# A nanobody against an Arthrobacter monooxygenase

The target was an Arthrobacter protein annotated as an antibiotic biosynthesis monooxygenase.

Target sequence: MYVVVNTLEITPDTAEAFEKAFIDSMAHLEGVPGLGRSTLMRPEGSSNTYLSTMEFDSKESFLAWLKSDSFKASHSDDQAPGMQAPNAVASYTVIKDTAA

Starting nanobody sequence: EVQLVESGGGLVQAGGSLRLSCAASGFSVGINNMGWYRQAPGKQRVVVASILFDGTTLYPDSVKGRFTISRDNAKNTVYLQMNSLKPEDTAVYYCAKWSVGPLSFTLHWGQGTQVTVSS

Structure prediction before any mutation:
């Protein structure tokens, strides 16, 4: 299993708009080959850190998704030079999974 | 290239009204998430209005009922109508285009327009 994690810093005053927009973007994940569970997680306590996870059956499925229309439909290529991006993306290979 | 140009700021007495405009180029305001933010001296930039791609509008309690965001897709322009202005509304107001997806969050700002509310 290949897991991609998006970590986002979202202030409370922007949280409602962010959550709606992010959840709307997740509609484009329906039917993506090799994609299993995807989640958006709201922080508990005093944290402003949201997590989004995508569970691919393989790295190859993730790379194929990056080239797909689903990826283009759920993302924008409109970052300007010098614009602050409040997120970080990291990839992981799952080495132990105890769930069914 | 994405460009956002704010206008309509100025000096106004408390209780007055102003309408801010944001002329956009390089993208369509009608299919993007747009917002107005403000930054008072020595404070962080905070959101005061959002209009989502589907037309949903959202406001923090501090301006709800007084501020209205709208857009004109034919002119590719976003507006902020500000009524019942208070001295606490004094700030530089920024138009923003933003988008979010499973791997990204992006935000573009305009240069800002000054709003000063005198008592």
């Amino acid at each position: 299993m290949y897991v991609v994690v998006n970590t986002l810093e979202i202030t409370p005053d922007t949280a409602e708009a962010f959550e709606k927009a992010f959840i709307d973007s997740m509609a484009h994940l329906e039917g993506v080959p090799g994609l299993g569970r995807s989640t958006l997680m709201r922080p508990e306590g005093s944290s402003n850190t949201y997590l989004s996870t995508m569970e691919f059956d393989s790295k190859e499925s993730f790379l194929a998704w990056l080239k797909s229309d689903s990826f283009k439909a759920s993302h924008s290529d409109d970052q300007a030079p010098g614009m602050q991006a409040p997120n970080a993306v990291a990839s992981y290979t799952v080495i132990k999974d105890t769930a069914a | 290239e994405v460009q956002l140009v704010e206008s309509g700021g100025g000096l106004v007495q408390a209780g007055g009204s102003l309408r801010l405009s944001c002329a956009a180029s390089g993208f369509s305001v009608g299919i993007n998430n747009m917002g107005w933010y403000r930054q008072a001296p020595g404070k962080q930039r905070v959101v005061v209005a959002s209009i989502l791609f589907d037309g949903t509008t959202l406001y923090p309690d501090s301006v709800k009922g007084r501020f209205t965001i709208s857009r004109d897709n034919a002119k590719n322009t976003v507006y902020l109508q500000m009524n019942s202005l208070k001295p606490e509304d004094t700030a530089v107001y920024y138009c923003a285009k933003w988008s979010v997806g499973p791997l990204s969050f992006t935000l573009h700002w305009g240069q800002g327009t000054q709003v000063t509310v005198s008592s």

The site comprised a helical face running from Asp13 to Ser25 and a neighbouring cavity lined by Met54, Trp65, Phe71 and His75. The nanobody's CDR2 loop lay against the helix, while CDR3 reached into the cavity. Numbering is sequential along each chain and follows no antibody scheme.

All structures and outcomes described here came from computation, and none was measured experimentally. Each round was compared with the incumbent, the best design up to that point.

## Round 1: Trp98Tyr/Ser99Arg/Leu103Thr

With Trp98Tyr/Ser99Arg/Leu103Thr, the nanobody was predicted to bind far worse. Trp98 had rested on target Ala17 and Ala21, Ser99 had grazed target Ser76, and Leu103 had sat among the cavity's aromatic rings. The variant could not be placed reliably, so its contacts were unknown.

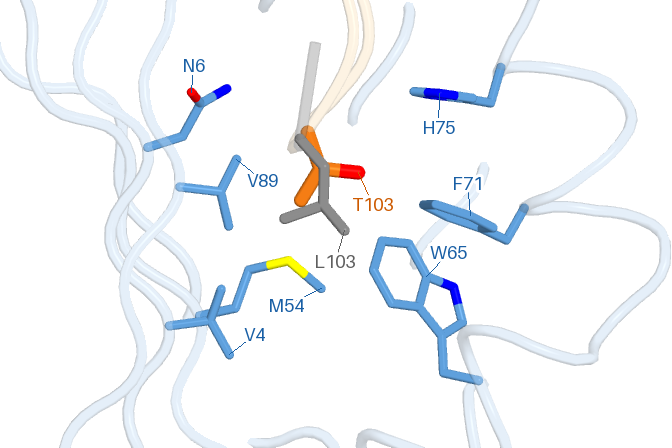
Leu103Thr near target Trp65, Phe71 and Val89, with the old side chain gray, the new one orange and target residues blue. Here and below, any dashes link polar atoms that lie close in one sampled model; the text counts only contacts that most of the models share.

## Round 2: Phe105Leu

The Phe105Leu change hurt predicted binding. The ring had lain against target Ile10 and Pro86, and no dependable arrangement emerged for leucine. Since both residues are hydrophobic, ring size or shape probably mattered.

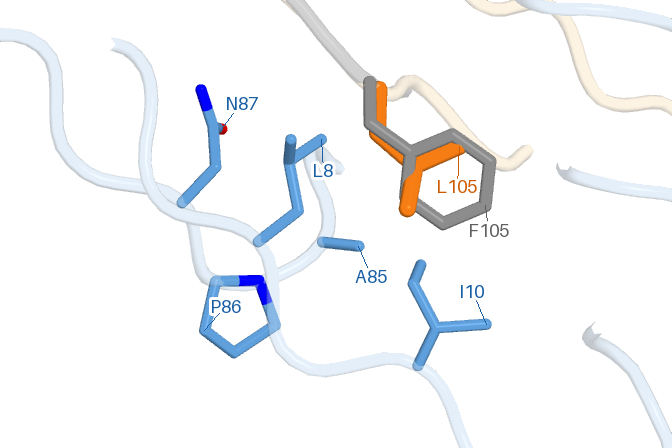
Phe105Leu beside target Leu8, Ile10 and Pro86.

## Round 3: Asn33Thr

Swapping in Asn33Thr gave a stronger predicted binder, which became the incumbent. Either CDR1 residue only brushed target Ala21, suggesting an indirect effect. Binder Leu52, Phe53 and Trp98 gained contact with target Ala17, Ala21 and Thr14, respectively, while binder Asp54 lost both its salt bridge to target Lys20 and its proximity to the like-charged Asp24.

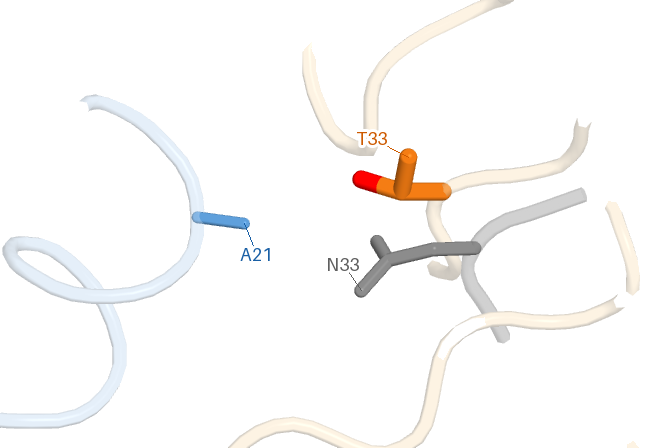
Asn33Thr beside target Ala21.

## Round 4: Ser50Gly/Val100Leu/Pro102Ser

As for Ser50Gly/Val100Leu/Pro102Ser, computed binding ended up much worse. Ser50 had skimmed target Ala17, Val100 had fitted against target Ala21 and Phe22, and Pro102 against target Leu29 and His75. No reliable complex emerged. Losing proline may have loosened CDR3, but that mutation was not tested alone.

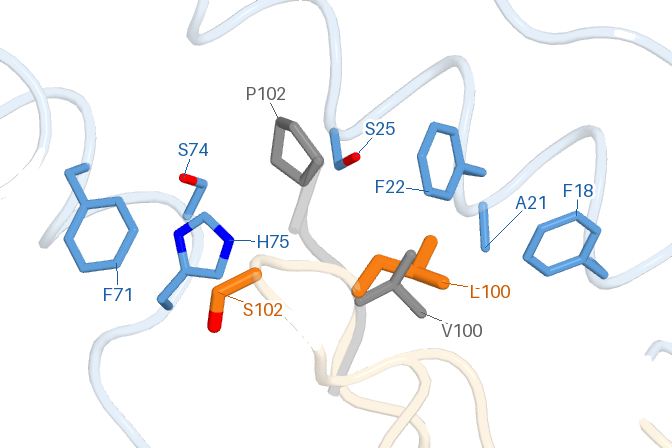
Pro102Ser and Val100Leu, overlaid on the earlier pose, near target Ala21, Phe22 and His75.

## Round 5: Leu103Thr

The Leu103Thr mutation weakened modelled binding. Leucine had touched target Met54, Phe62, Trp65, Phe71, His75 and Val89. Threonine kept only the Trp65 packing and a backbone hydrogen bond to target Asn87. A short, polar side chain apparently suited this largely nonpolar cavity poorly.

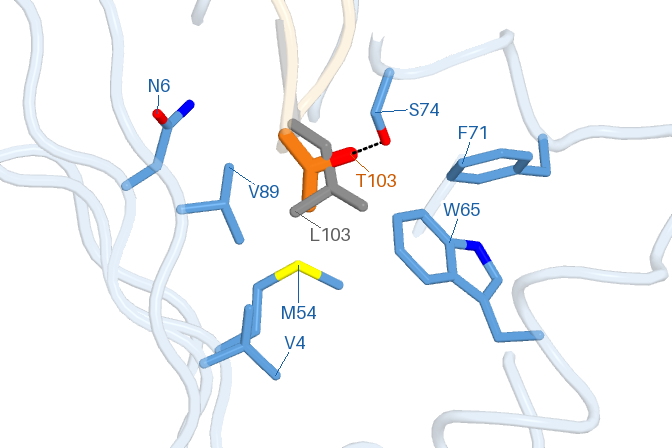
Leu103Thr among target Met54, Trp65, Phe71 and Val89.

## Round 6: Leu58Phe/Leu103Thr/Leu107Tyr

Introducing Leu58Phe/Leu103Thr/Leu107Tyr produced a far weaker predicted binder, with no trustworthy placement. Leu58 had covered target Glu16 and Ala17, and Leu107 had grazed target Gly82 and Met83. Leu103Thr, unfavorable by itself, probably contributed.

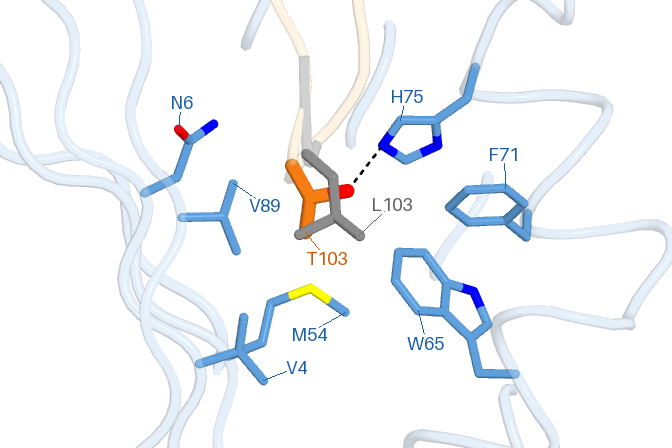
Leu103Thr near target Trp65, Phe71 and His75.

## Round 7: Phe53Leu/Leu58His/Pro102Gly

With Phe53Leu/Leu58His/Pro102Gly, the nanobody was expected to bind far worse. Phe53 had spanned target Lys20, Ala21 and Asp24, and Leu58 lay on the same helix. Glycine meanwhile replaced a rigid proline in the cavity. The variant's position was uncertain, and the effects could not be separated.

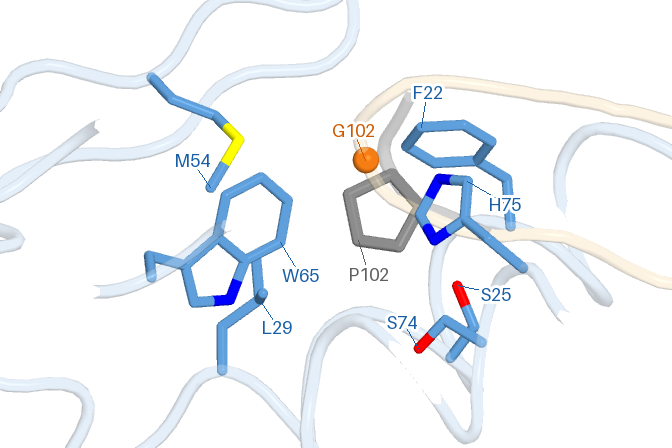
Pro102Gly near target Leu29, Met54 and His75.

## Round 8: Trp98Met/Ser104Asn/Leu107Asn

The Trp98Met/Ser104Asn/Leu107Asn change badly hurt predicted binding and left no credible complex. Trp98 had covered target Thr14, Ala17, Phe18 and Ala21, whereas Ser104 and Leu107 made only glancing contact. Loss of the broad indole ring was thus a plausible but unproven cause.

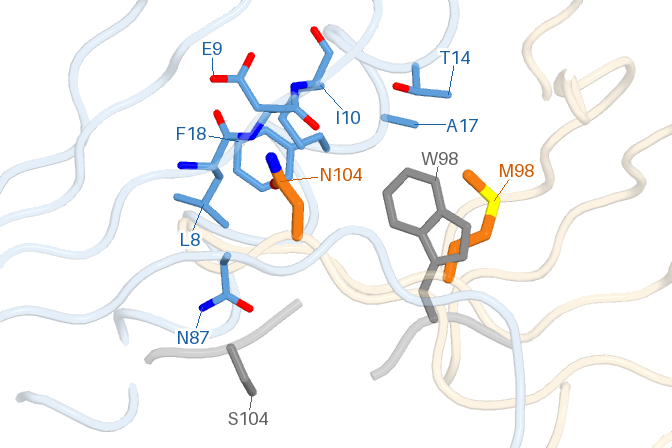
Ser104Asn and Trp98Met, overlaid on the earlier pose, near target Ala17, Phe18 and Asn87.

## Round 9: Thr33His/Phe53Arg/Leu58Phe

Swapping in Thr33His/Phe53Arg/Leu58Phe yielded a stronger modelled binder, and all three mutations were carried forward. His33 settled against target Ala21, and Phe58 extended beyond target Glu16 and Ala17 to Lys20. Arg53 gave up the former ring's helix contacts, while binder Asp54 regained its salt bridge. The benefit could not be assigned to one mutation.

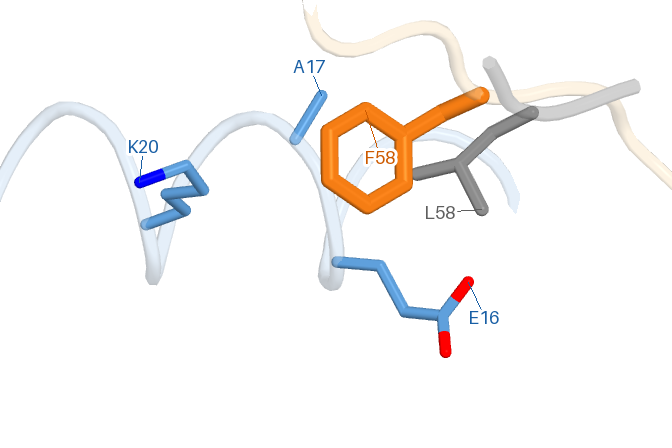
Leu58Phe beside target Glu16, Ala17 and Lys20.

## Round 10: Phe27Leu/Ser50Gly/Phe58Tyr

As for Phe27Leu/Ser50Gly/Phe58Tyr, predicted binding ended up far worse. Tyr58 held target Ala17 but lost Glu16 and Lys20, and Gly50 lost serine's light touch on the helix. Position 27 had no steady contact in either form, so any effect there was presumably on the nanobody's own structure.

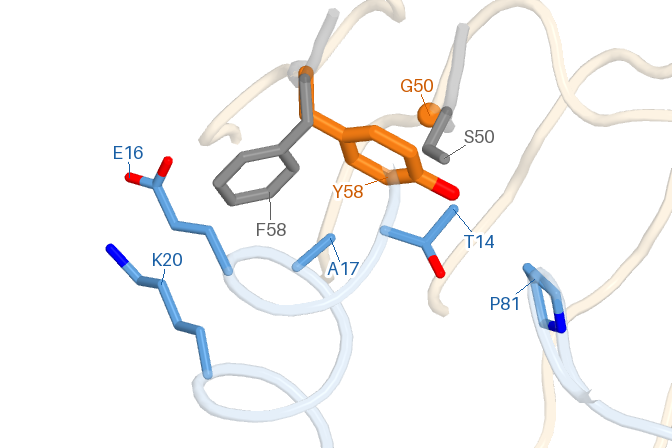
Phe58Tyr and Ser50Gly near target Glu16, Ala17 and Lys20.

## Round 11: Gly101Asp/Leu103Ile/Leu107Tyr

The Gly101Asp/Leu103Ile/Leu107Tyr change helped computed binding, and this variant became the incumbent. Where glycine had made fleeting contact, Asp101 pressed against target Ser74 and His75 and hydrogen-bonded to the latter. Ile103 reached less of the cavity than leucine but retained target Trp65 and Phe71, and Tyr107 remained peripheral. The gain belonged to the combination.

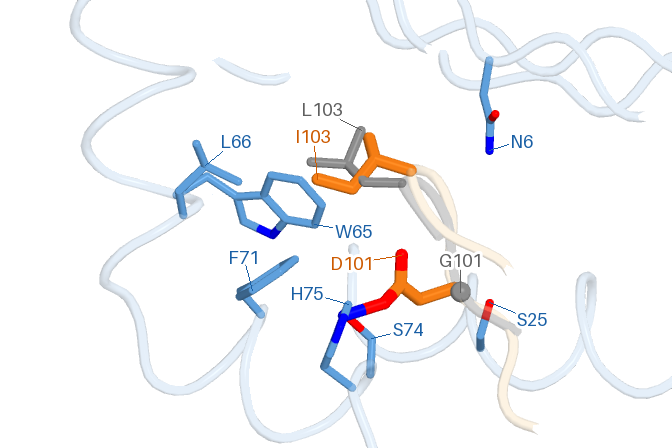
Leu103Ile and Gly101Asp near target Trp65, Phe71, Ser74 and His75.

## Round 12: Asp101Arg/Ser104Tyr/Phe105Ser

Introducing Asp101Arg/Ser104Tyr/Phe105Ser made a much weaker predicted binder. Arg101 traded the hydrogen bond to target His75 for a salt bridge to target Asp78, and Tyr104 leaned on that histidine. Ser105 surrendered packing against target Leu8, Ile10, Phe18 and Asn87, a loss the new contacts apparently could not offset.

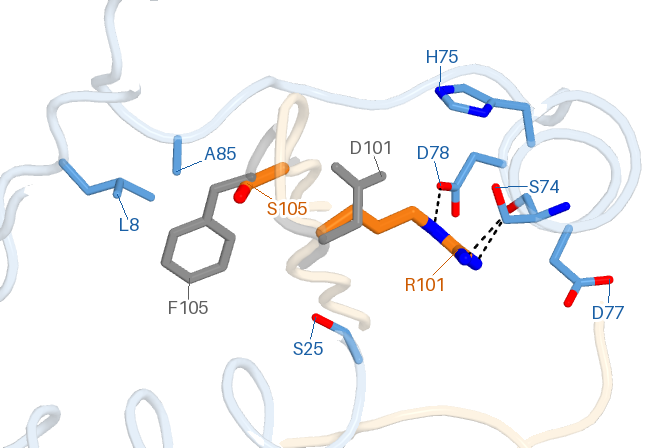
Asp101Arg and Phe105Ser near target Leu8, His75 and Asp78.

## Round 13: Thr56Ala/Trp98Ile/His108Lys

With Thr56Ala/Trp98Ile/His108Lys, the nanobody was predicted to bind worse. Ala56 still met target Lys20, and position 108 stayed marginal. Ile98, however, lost tryptophan's hold on target Ala17 and Ala21, making it the likeliest contributor.

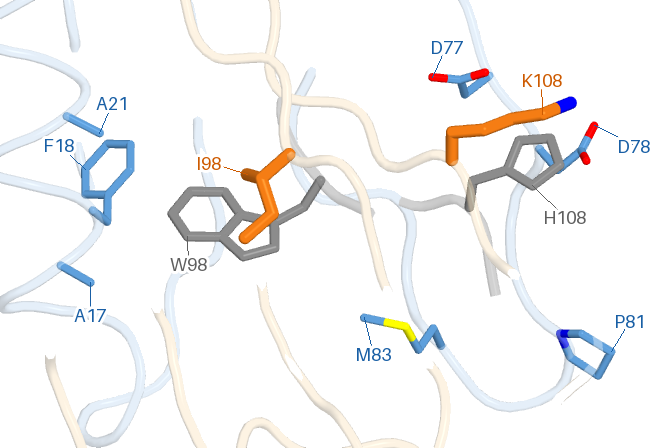
His108Lys and Trp98Ile near target Ala17, Ala21, Asp77 and Asp78.

## Round 14: Arg53Leu/Asp54Pro/Tyr107Phe

The Arg53Leu/Asp54Pro/Tyr107Phe change sharply reduced modelled binding. Arg53 and Tyr107 had made little contact, but Asp54 had paired with target Lys20. Proline removed that charge and may have distorted CDR2, although no reliable structure was available to show this.

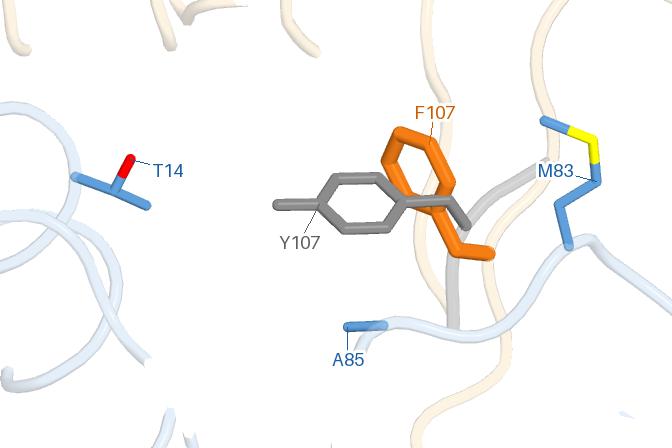
Tyr107Phe, overlaid on the earlier pose, near target Thr14, Met83 and Ala85.

## Round 15: Phe105His

Swapping in Phe105His gave a weaker predicted binder. Histidine retained target Leu8 but lost Ile10, Phe18 and Asn87. Together with the leucine result, this suggested that the patch preferred a side chain both large and nonpolar.

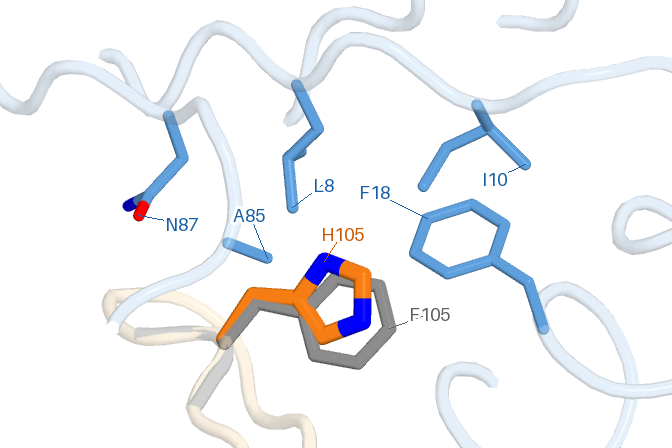
Phe105His among target Leu8, Ile10, Phe18 and Asn87.

## Round 16: Thr56Gln

As for Thr56Gln, the nanobody was expected to bind about as well as before, and the incumbent stayed. Glutamine only brushed target Lys20, where threonine had rested, and binder Leu52 lost contact with target Ala17 and Ala21. These contacts seemed to matter little here.

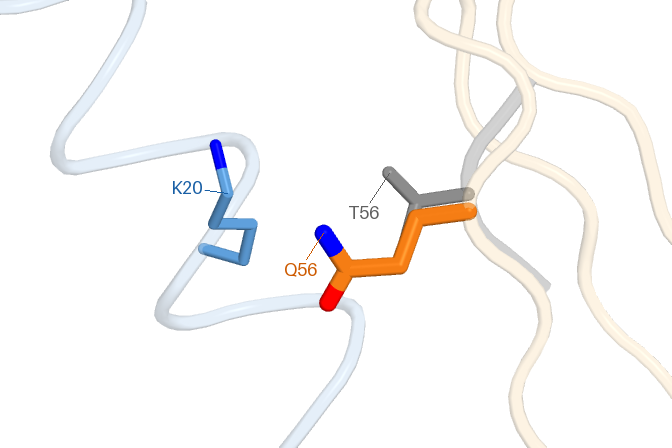
Thr56Gln beside target Lys20.

## Round 17: Arg53Lys/Phe58His/Asp101Gly

The Arg53Lys/Phe58His/Asp101Gly change was roughly neutral for predicted binding and was not retained. Position 53 remained disengaged, His58 kept target Glu16 and Ala17 but lost Lys20, and Gly101 gave up the hydrogen bond to target His75. The contacts did not explain this tolerance, which cautioned against crediting Asp101 alone for round 11.

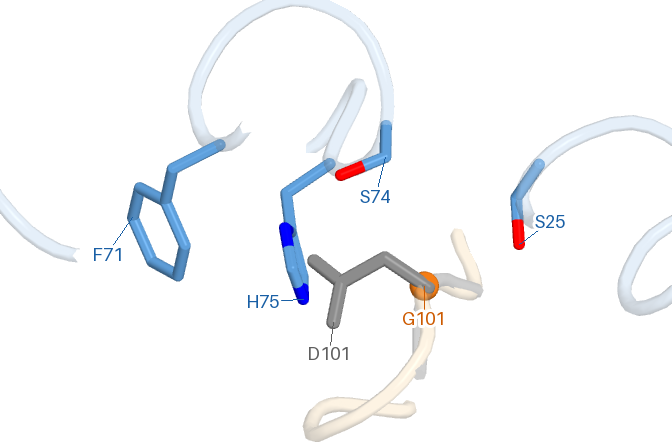
Asp101Gly near target Ser74 and His75.

## Round 18: Phe58Tyr/Ser104Asp/Phe105Tyr

Introducing Phe58Tyr/Ser104Asp/Phe105Tyr left a weaker computed binder. Asp104 formed a hydrogen bond to target Gln84, and Tyr105 a backbone one to target Ala85. Yet Tyr105 lost target Phe18, and Tyr58 lost target Lys20. Polar groups must shed water to pair, so the new bonds may not have repaid the lost packing.

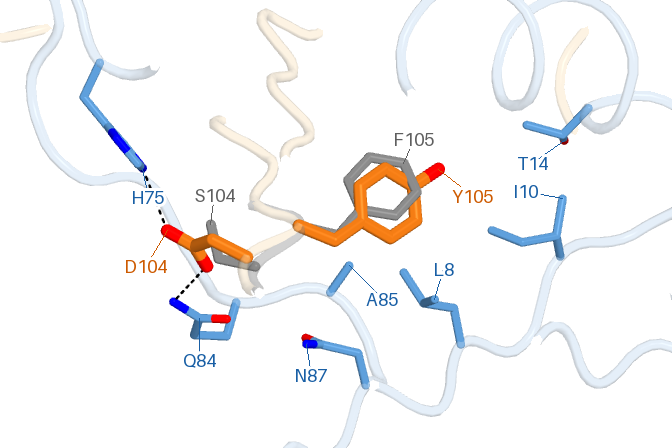
Phe105Tyr and Ser104Asp near target Ile10, Gln84 and Ala85.

## Round 19: Trp98Tyr

With Trp98Tyr, predicted binding ended up far worse. Tyrosine made no steady contact where tryptophan had covered target Ala17 and Ala21, and binder Val100 also lost target Phe18. Alanines leave a flat patch on a helix, which the broader indole probably covered better.

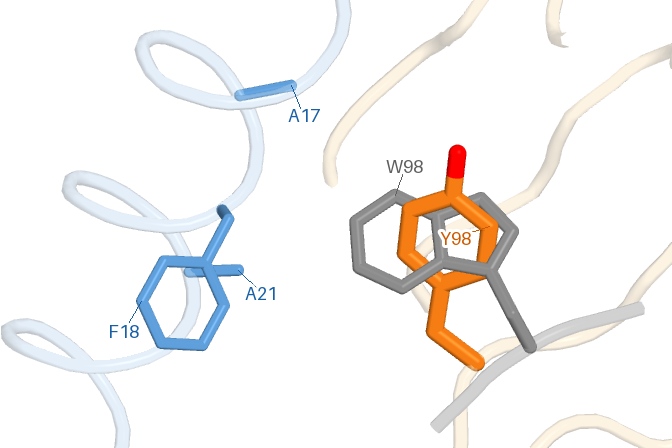
Trp98Tyr beside target Ala17, Phe18 and Ala21.

## The final design and the target's preferences

The best design was that of round 11, predicted to bind far better than the start. It carried Asn33His/Phe53Arg/Leu58Phe/Gly101Asp/Leu103Ile/Leu107Tyr.

Final sequence: EVQLVESGGGLVQAGGSLRLSCAASGFSVGINHMGWYRQAPGKQRVVVASILRDGTTFYPDSVKGRFTISRDNAKNTVYLQMNSLKPEDTAVYYCAKWSVDPISFTYHWGQGTQVTVSS

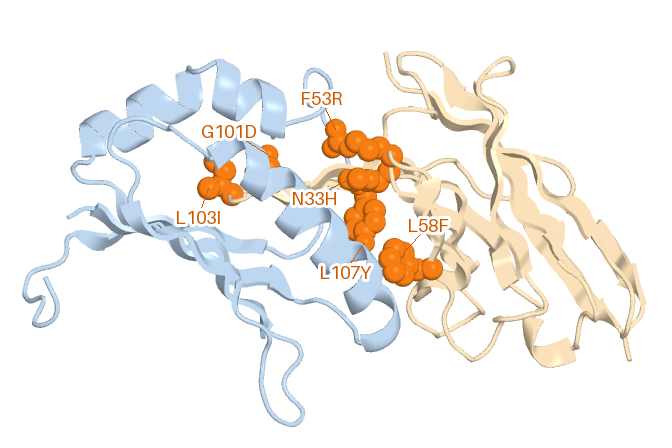
The final complex, with the target pale blue, the binder pale orange and side chains that differ from the start as orange spheres.

The predictions favored a hydrophobic CDR3: tryptophan at 98 over the target's helical alanines, leucine or isoleucine at 103 in the aromatic cavity, and phenylalanine at 105 against target Leu8, Ile10 and Phe18. Single mutations to smaller or more polar residues argued against such replacements at each of these positions.

Evidence elsewhere came mostly from combinations. It favored binder His33 and Phe58 along the helix, and keeping binder Val100, Pro102 and the Asp54 salt bridge to target Lys20. Binder positions 53, 56 and 101 tolerated some variation, whereas variants bearing Gly50 or Tyr58 fared poorly. Above all, the predictions favored preserving nonpolar packing over exchanging it for additional hydrogen bonds or salt bridges.